# Minibinder substitutions against a *Pacificibacter* beta-lactamase hydrolase-like protein

The starting design was a 72-residue minibinder, with two helices and a trailing loop laid against a beta-lactamase hydrolase-like protein from *Pacificibacter*. No binding measurements entered this account; every structure and effect was predicted.

Target sequence: MQVRRINGMFSIANQVEAQNIESLVHAGYKTLICNRPDGETGDFDAFAKIAEMAKRYGIKAVYLPIEAVGASPEDQNAFDELILDCPKPIVAYCRSGTRPATLWTMFDVKHNGSHRKGLERRVDAMQRGALSVQHNASMAYAASFNPPKSTATRYSSNGLHRKSA

Starting design: PKKPKKDMTPEEKELDKAQEKAYKDFLADWEEIKKGAKKRGQAEQMEAFEKAILEFLPYEMYDANMNLVGKN

Modelled complex:
């Protein structure tokens, strides 16, 4: 497992396995988002195993599977709600971290949308070596929300009468 | 820059391989996302994001024990 920190609130990771959960909790992560569908090709722990271990260590685990070909608008909206509502800091993973990276990029643009320069300032700061500079306005907004109940139950336990909508 | 492979310990070599694999997998998955966007008629939108996503990669990478292992 390799974790890439985007800022003080959000990180991406490649594949997370159950044995990694303890380390993520000790690093201070409060929410873990799985963006990799269980049926995807590869040998990796299913979300149910991740969620069981997350419960033992007291980290919130959320299942939001994203297809390898990219997120739908509905997927993006669901991700945005998780970023706003879940306890921070958050780590999100898939096979390589690319799916949560693209979801985060769009979230950041939308929530700094009156200031398209939010993304540009971050890139510029990284190029100048000035990480963690003054991007906290959108993160403070995101951090002000109370964490919701886990959404993993919504995907797994009920809800057969509705297809999408 | 990192030290030459000859000067790495076996543990450092293993971490370097894992980092190279992680970067390679990230780029491959980005190509799959771009293919999907092209099929949906969104290739131009995704190309506009490509520079930001590739340059936005975090400088700090951590292993499974949360040890710093490298930068982009």

The binder's first helix ran along target residues R95 to A101, with binder D25 and D29 forming salt bridges to target R95. Its second helix rested on target T102, T105 and M106 and reached target I6. The loop followed the target's N-terminal residues, pairing with their backbone. All substitutions were in the binder, and each trial was compared with the working design, the best found up to then.

## Trial 1: F49Y and F56L

In the second helix, F49 had packed against target M106, and F56 against target I6 and L119. The binder with F49Y and F56L was predicted to bind more avidly than the starting design, and became the working design.

Y49 kept the M106 contact, while L56 lay between target I6 and A101. Binder M46 and Y59 also gained contacts, with target M106 and I6 respectively. The smaller leucine may have let the helix settle while remaining hydrophobic, though neither substitution was tested alone.

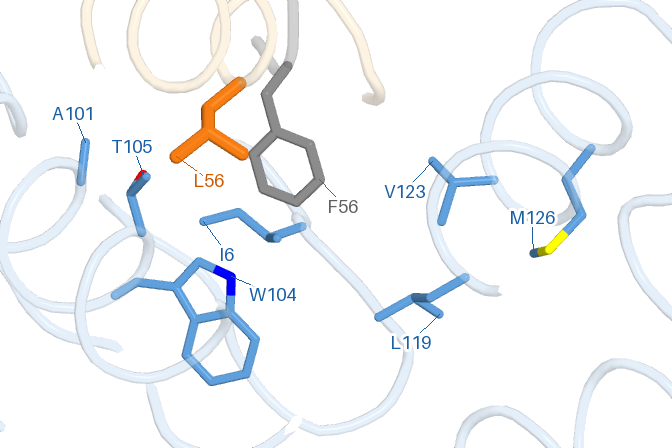
F56L near target I6, A101 and L119, with the old side chain in gray, the new one in orange and target residues in blue. In every panel, a dashed line is a polar contact in that particular model; the discussion ignores those that don't recur across predictions.

## Trial 2: L15R, I33R and A64I

In the first helix, L15 had grazed target Q2 and I33 had nestled against target G70, T98 and R99. In the loop, A64 had hydrogen-bonded through its backbone to target M1 and S23. The prediction: a far worse binder.

The binder adopted a different pose, with R33 against target N136 and R15 making no lasting contact. I64 kept the M1 bond but lost S23. A long, positive side chain plausibly suited the site beside target R99 poorly.

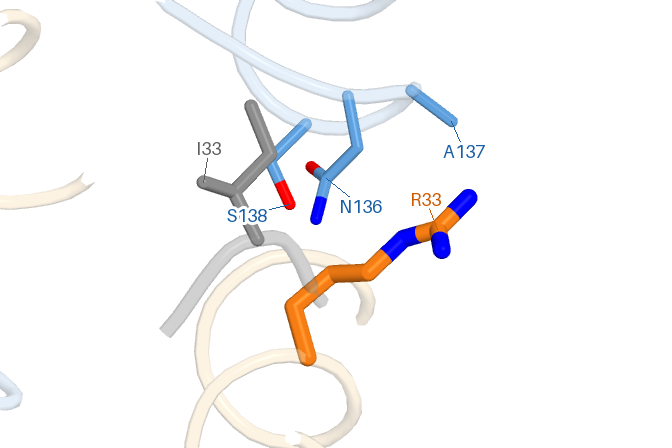
I33R near target N136, A137 and S138, with the old binder superimposed on the new pose.

## Trial 3: F26H and E60S

F26, in the first helix, had covered target S96, G97, T98 and A101, and loop residue E60 had paired with the backbone of target R5. These substitutions were notable for impairing predicted binding.

The pose shifted, and H26 engaged only T98, albeit with an added hydrogen bond. S60 lost the pairing, as did binder Y62 with target V3. Both the smaller, more polar ring and the loosened loop may have contributed.

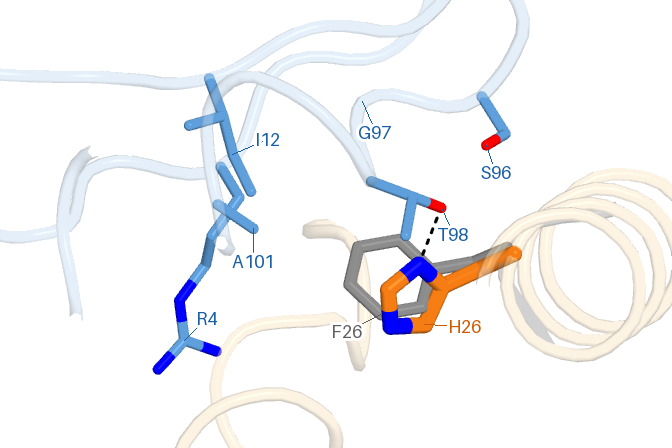
F26H beside target S96, G97, T98 and A101.

## Trial 4: A28K and L68Y

A28, in the first helix, had only brushed target R95, and loop residue L68 had no stable contact. The binder with A28K and L68Y was expected to bind about as avidly as the working design, which was retained.

K28 and Y68 stayed as peripheral as their predecessors, which probably explained the tolerance.

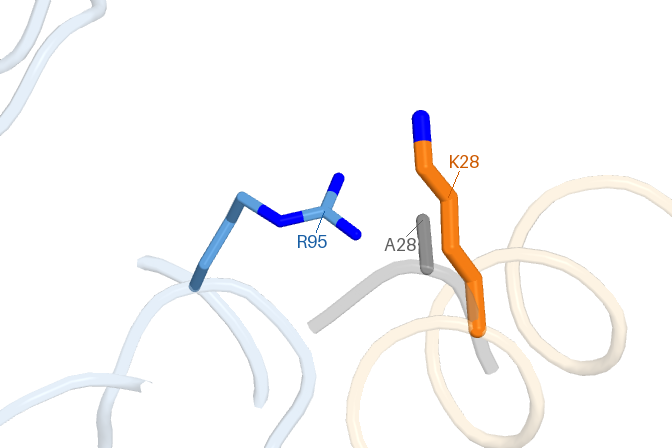
A28K beside target R95.

## Trial 5: A28K, P58D and M61N

A28 had skimmed target R95, P58 at the end of the second helix had no lasting contact in the working design, and loop residue M61 had lain against target Q2 and R4. The prediction: a better binder. All three substitutions were carried forward.

N61 preserved that packing and added a hydrogen bond to Q2, an amide suiting these polar neighbors. D58 put a negative charge near target R4, though it scarcely touched it. K28 remained marginal and had shown no benefit in trial 4, so the gain probably came from one or both of the others.

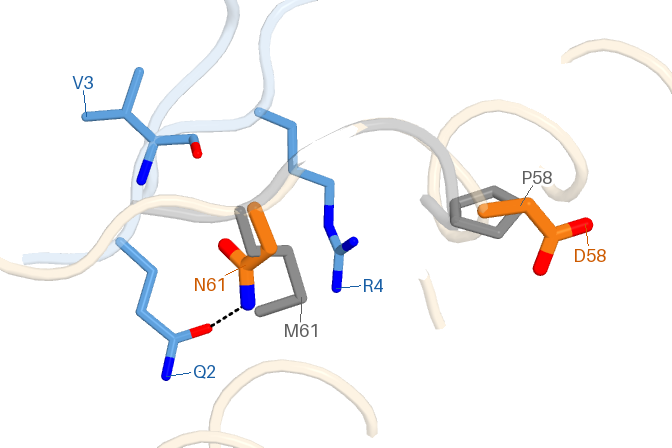
M61N and P58D beside target Q2, V3 and R4.

## Trial 6: Y49H and M66H

Y49 had rested on target M106 and V109, and loop residue M66 on target V3, S23 and A27. The pair stood out for greatly impairing predicted binding.

H49 kept both partners, but H66 lost its hold and the pose shifted. The backbone hydrogen bond from binder A18 to target Q2 also disappeared. Histidine was probably too polar and rigid to replace methionine on that largely nonpolar patch.

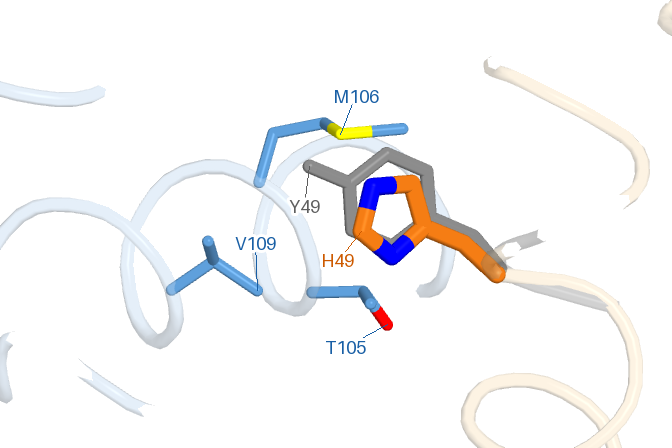
Y49H near target T105, M106 and V109, with the old binder superimposed on the new pose.

## Trial 7: K28Y, A37I and E60Q

In the first helix, K28 and A37 had lightly touched target R95 and V69 respectively, while E60 had paired with target R5. The resulting binder was predicted to bind far less avidly than the working design.

Y28 and I37 gained no real contact, and Q60 left the target. In the shifted pose, binder Y49, I53 and L56 each lost some packing. Losing the pairing may have unseated the neighboring helix, although the contacts did not show why glutamine would break a backbone bond.

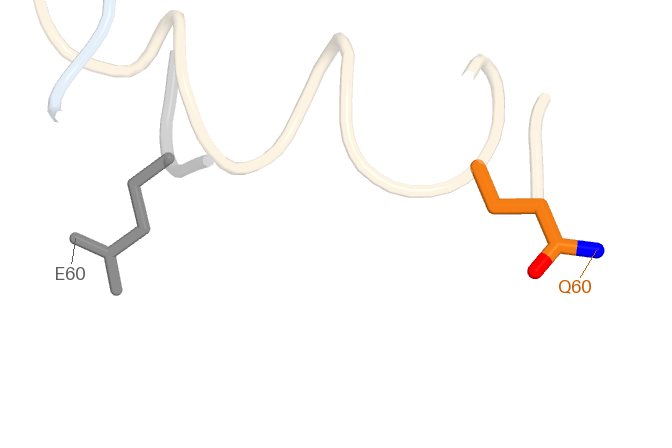
E60Q, with the old binder superimposed on the new pose and no target residue close enough to draw.

## Trial 8: A43P, A52S and N61E

In the second helix, A43 had no regular partner and A52 had grazed target T105. N61 had touched target Q2 and R4. The prediction: a much worse binder.

The pose was different, with P43 against target A68 and S52 out of contact. E61 still hydrogen-bonded to Q2 but lost R4, despite their opposite charges. Proline and serine both favor helices less than alanine does, so a disturbed second helix was one possible cause.

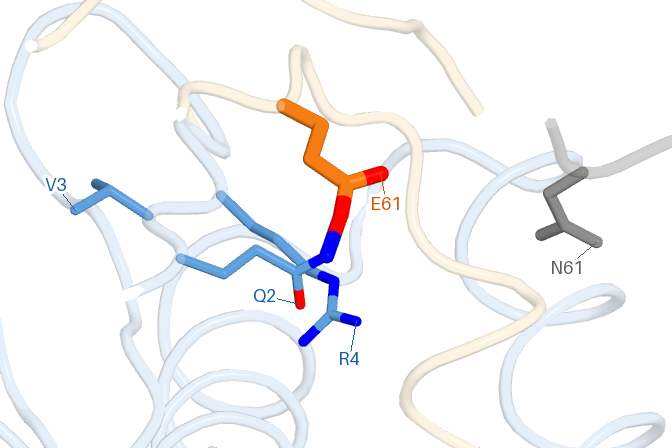
N61E near target Q2, V3 and R4, with the old binder superimposed on the new pose.

## Trial 9: Q19N, L68Y and K71R

Q19, in the first helix, had leaned on target Q2, whereas loop residues L68 and K71 had no sustained contacts. This set deserved attention because it impaired predicted binding.

N19 hydrogen-bonded to Q2, but binder A18 lost its own bond to that residue. Y68 and R71 stayed clear of the target, making the shorter amide the likeliest cause.

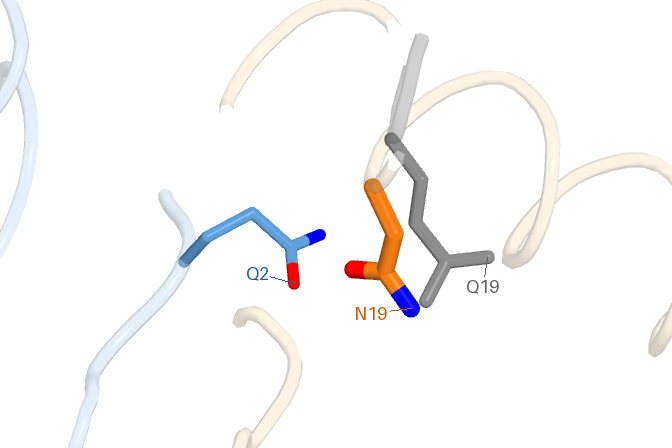
Q19N beside target Q2.

## Trial 10: I53L and E60S

I53, in the second helix, had packed against target T102 and T105, and E60 had paired with target R5. The binder with both substitutions was expected to bind much less avidly than the working design.

The pose shifted, with L53 trading T105 for target A101. S60 lost contact, and neighboring binder Y59 came off target R5 and I6. Serine had also accompanied a loosened loop in trial 3, so leucine's different branching could not take the blame alone.

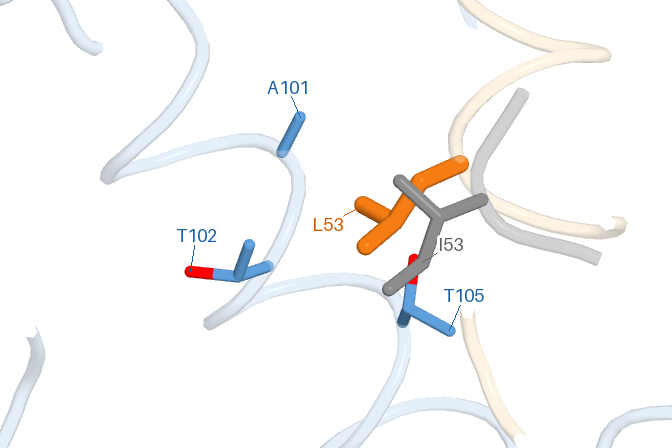
I53L near target A101, T102 and T105, with the old binder superimposed on the new pose.

## Trial 11: F26Y, A64M and M66Q

F26 had covered target S96 to T98 and A101, A64 had bonded to target M1 and S23, and M66 had lain on target V3, S23 and A27. The prediction: a worse binder.

In a shifted pose, Y26 only grazed S96 and T98, perhaps lacking room for its hydroxyl. M64 touched V3 but lost both backbone bonds, and Q66 disengaged. Like histidine earlier, the more polar replacements at 26 and 66 seemed poorly suited to those sites.

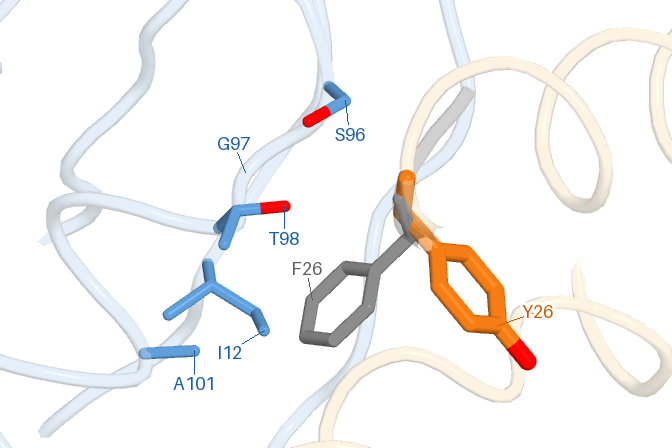
F26Y beside target S96, G97, T98 and A101.

## Trial 12: E32I, M46F and N61Q

E32, in the first helix, had skirted target A68 and V69, and M46, in the second, had brushed target M106. N61 had hydrogen-bonded to target Q2. The set was of interest because it left predicted binding about the same, and it was not kept.

I32 and F46 packed more fully against those neighbors, and Q61 hydrogen-bonded to both target Q2 and R4. The contacts did not explain why these additions brought no gain.

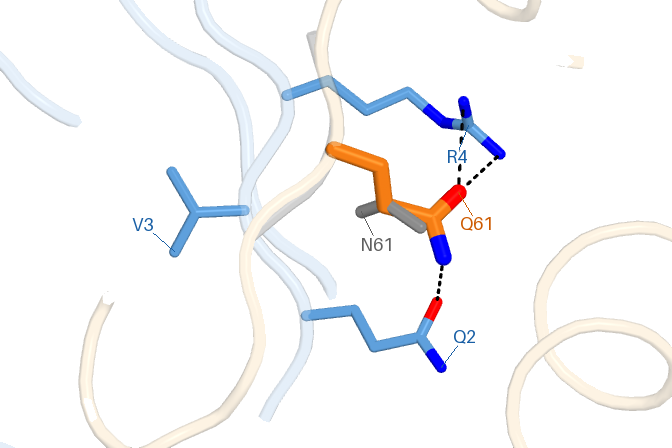
N61Q near target Q2, V3 and R4, with the old binder superimposed on the new pose.

## Trial 13: Y49L, Y59N and E60I

Y49 had spanned target M106 and V109. Loop residue Y59 had packed on target R5 and I6 and bonded through its backbone to target R4, while E60 had paired with R5. This binder was predicted to bind less avidly than the working design.

L49 lost V109, N59 lost the R4 bond, and binder A18 and N61 lost their bonds to target Q2. I60 kept its pairing, showing that this bond did not require glutamate. Removing the aromatic rings may have left the binder less well seated.

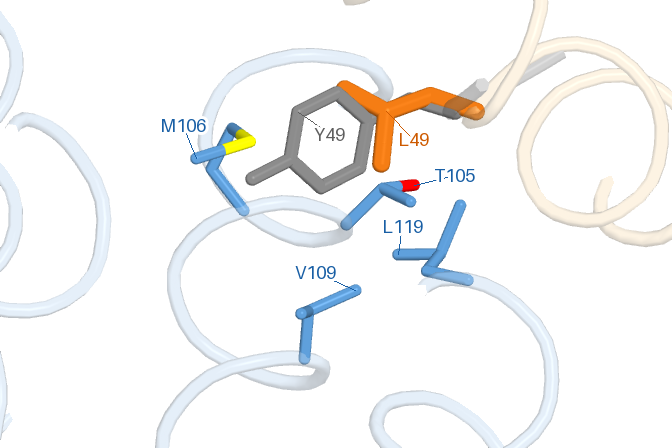
Y49L near target T105, M106 and V109, with the old binder superimposed on the new pose.

## Trial 14: L56G, E60R and N72Y

L56 had sat between target I6 and A101, E60 had paired with target R5, and the terminal N72 had just reached target R4. The prediction: a far worse binder.

The pose shifted, G56 made only a backbone hydrogen bond to R4, and R60 lost contact. Y72 found target S23, H26 and A27 without rescuing the design. Glycine removed a hydrophobic anchor, and arginine may have been repelled by target R4 and R5.

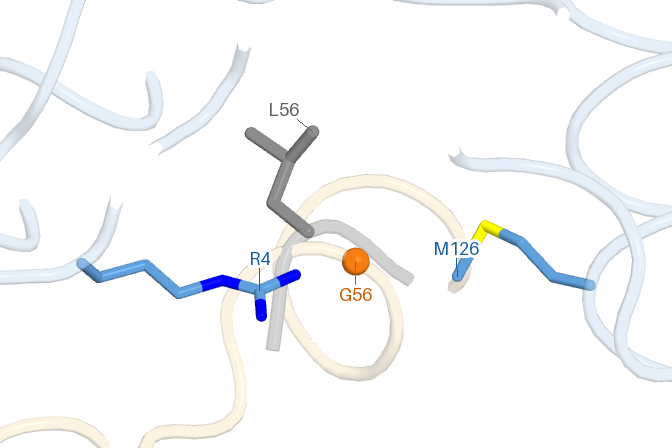
L56G near target R4 and M126, with the old binder superimposed on the new pose.

## Trial 15: Q42E and K71R

Neither Q42 in the second helix nor K71 in the loop had a persistent contact. The pair was informative because it hardly moved predicted binding, and the working design stayed in place.

E42 and R71 likewise made no lasting contact, so their chemistry probably mattered little to the interface.

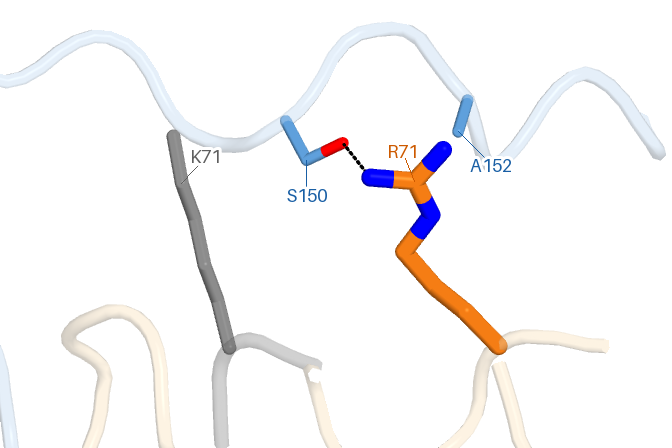
K71R near target S150 and A152, with the old binder superimposed on the new pose.

## Trial 16: L56F, Y62I and A64I

L56 had touched target I6 and A101. Loop residue Y62 had paired with target V3 and packed on target R5, and A64 had bonded to target M1 and S23. The new binder was expected to bind less avidly than the working design.

F56 additionally reached target I12 and W104, and I62 kept its contacts. However, the pose shifted, I64 exchanged its hydrogen bonds for packing on target V3 and A27, and binder E60 lost its pairing with R5. Extra bulk at 56 or 64 may have pushed the loop out of alignment.

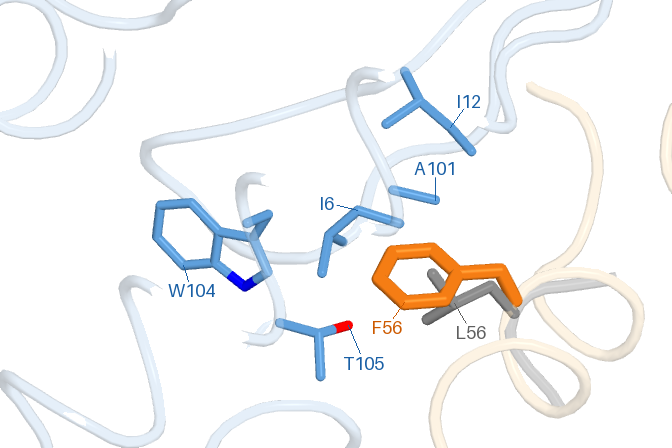
L56F among target I6, I12, A101, W104 and T105.

## The final design

The best design came from trial 5 and carried A28K, F49Y, F56L, P58D and M61N. It was predicted to bind far better than the start, with a confidently modelled interface.

Final sequence: PKKPKKDMTPEEKELDKAQEKAYKDFLKDWEEIKKGAKKRGQAEQMEAYEKAILELLDYENYDANMNLVGKN

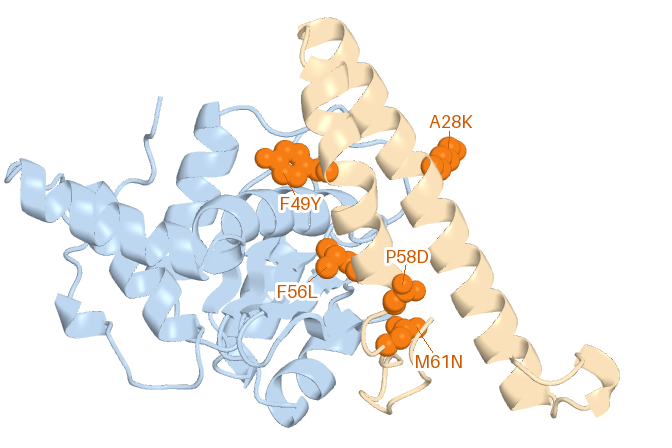
The final complex, with the target in pale blue, the binder in pale orange and side chains that differ from the start as orange spheres.

## What the target wants from a binder

Substitutions always came in groups, so preferences at single positions remained inferences. On the first helix, the predictions favored phenylalanine at 26 and isoleucine at 33, packed around target T98. Binder D25 and D29, never varied, supplied acidic partners for target R95. On the second helix, they favored tyrosine at 49 over target M106 and V109, isoleucine at 53 on target T102 and T105, and leucine at 56 between target I6 and A101.

In the loop, the predictions favored backbone pairing with target M1, V3 and R5, supported by tyrosine at 59, glutamate at 60, an amide at 61, a small residue at 64 and methionine at 66. They disfavored designs with more polar residues at 26 or 66, arginine at 33, bulk at 64, a replacement for E60, or helix-weakening residues in the second helix's body. Changes at the margins, such as 42, 68 and 71, brought no predicted gain, and extra contacts did not make up for a displaced loop.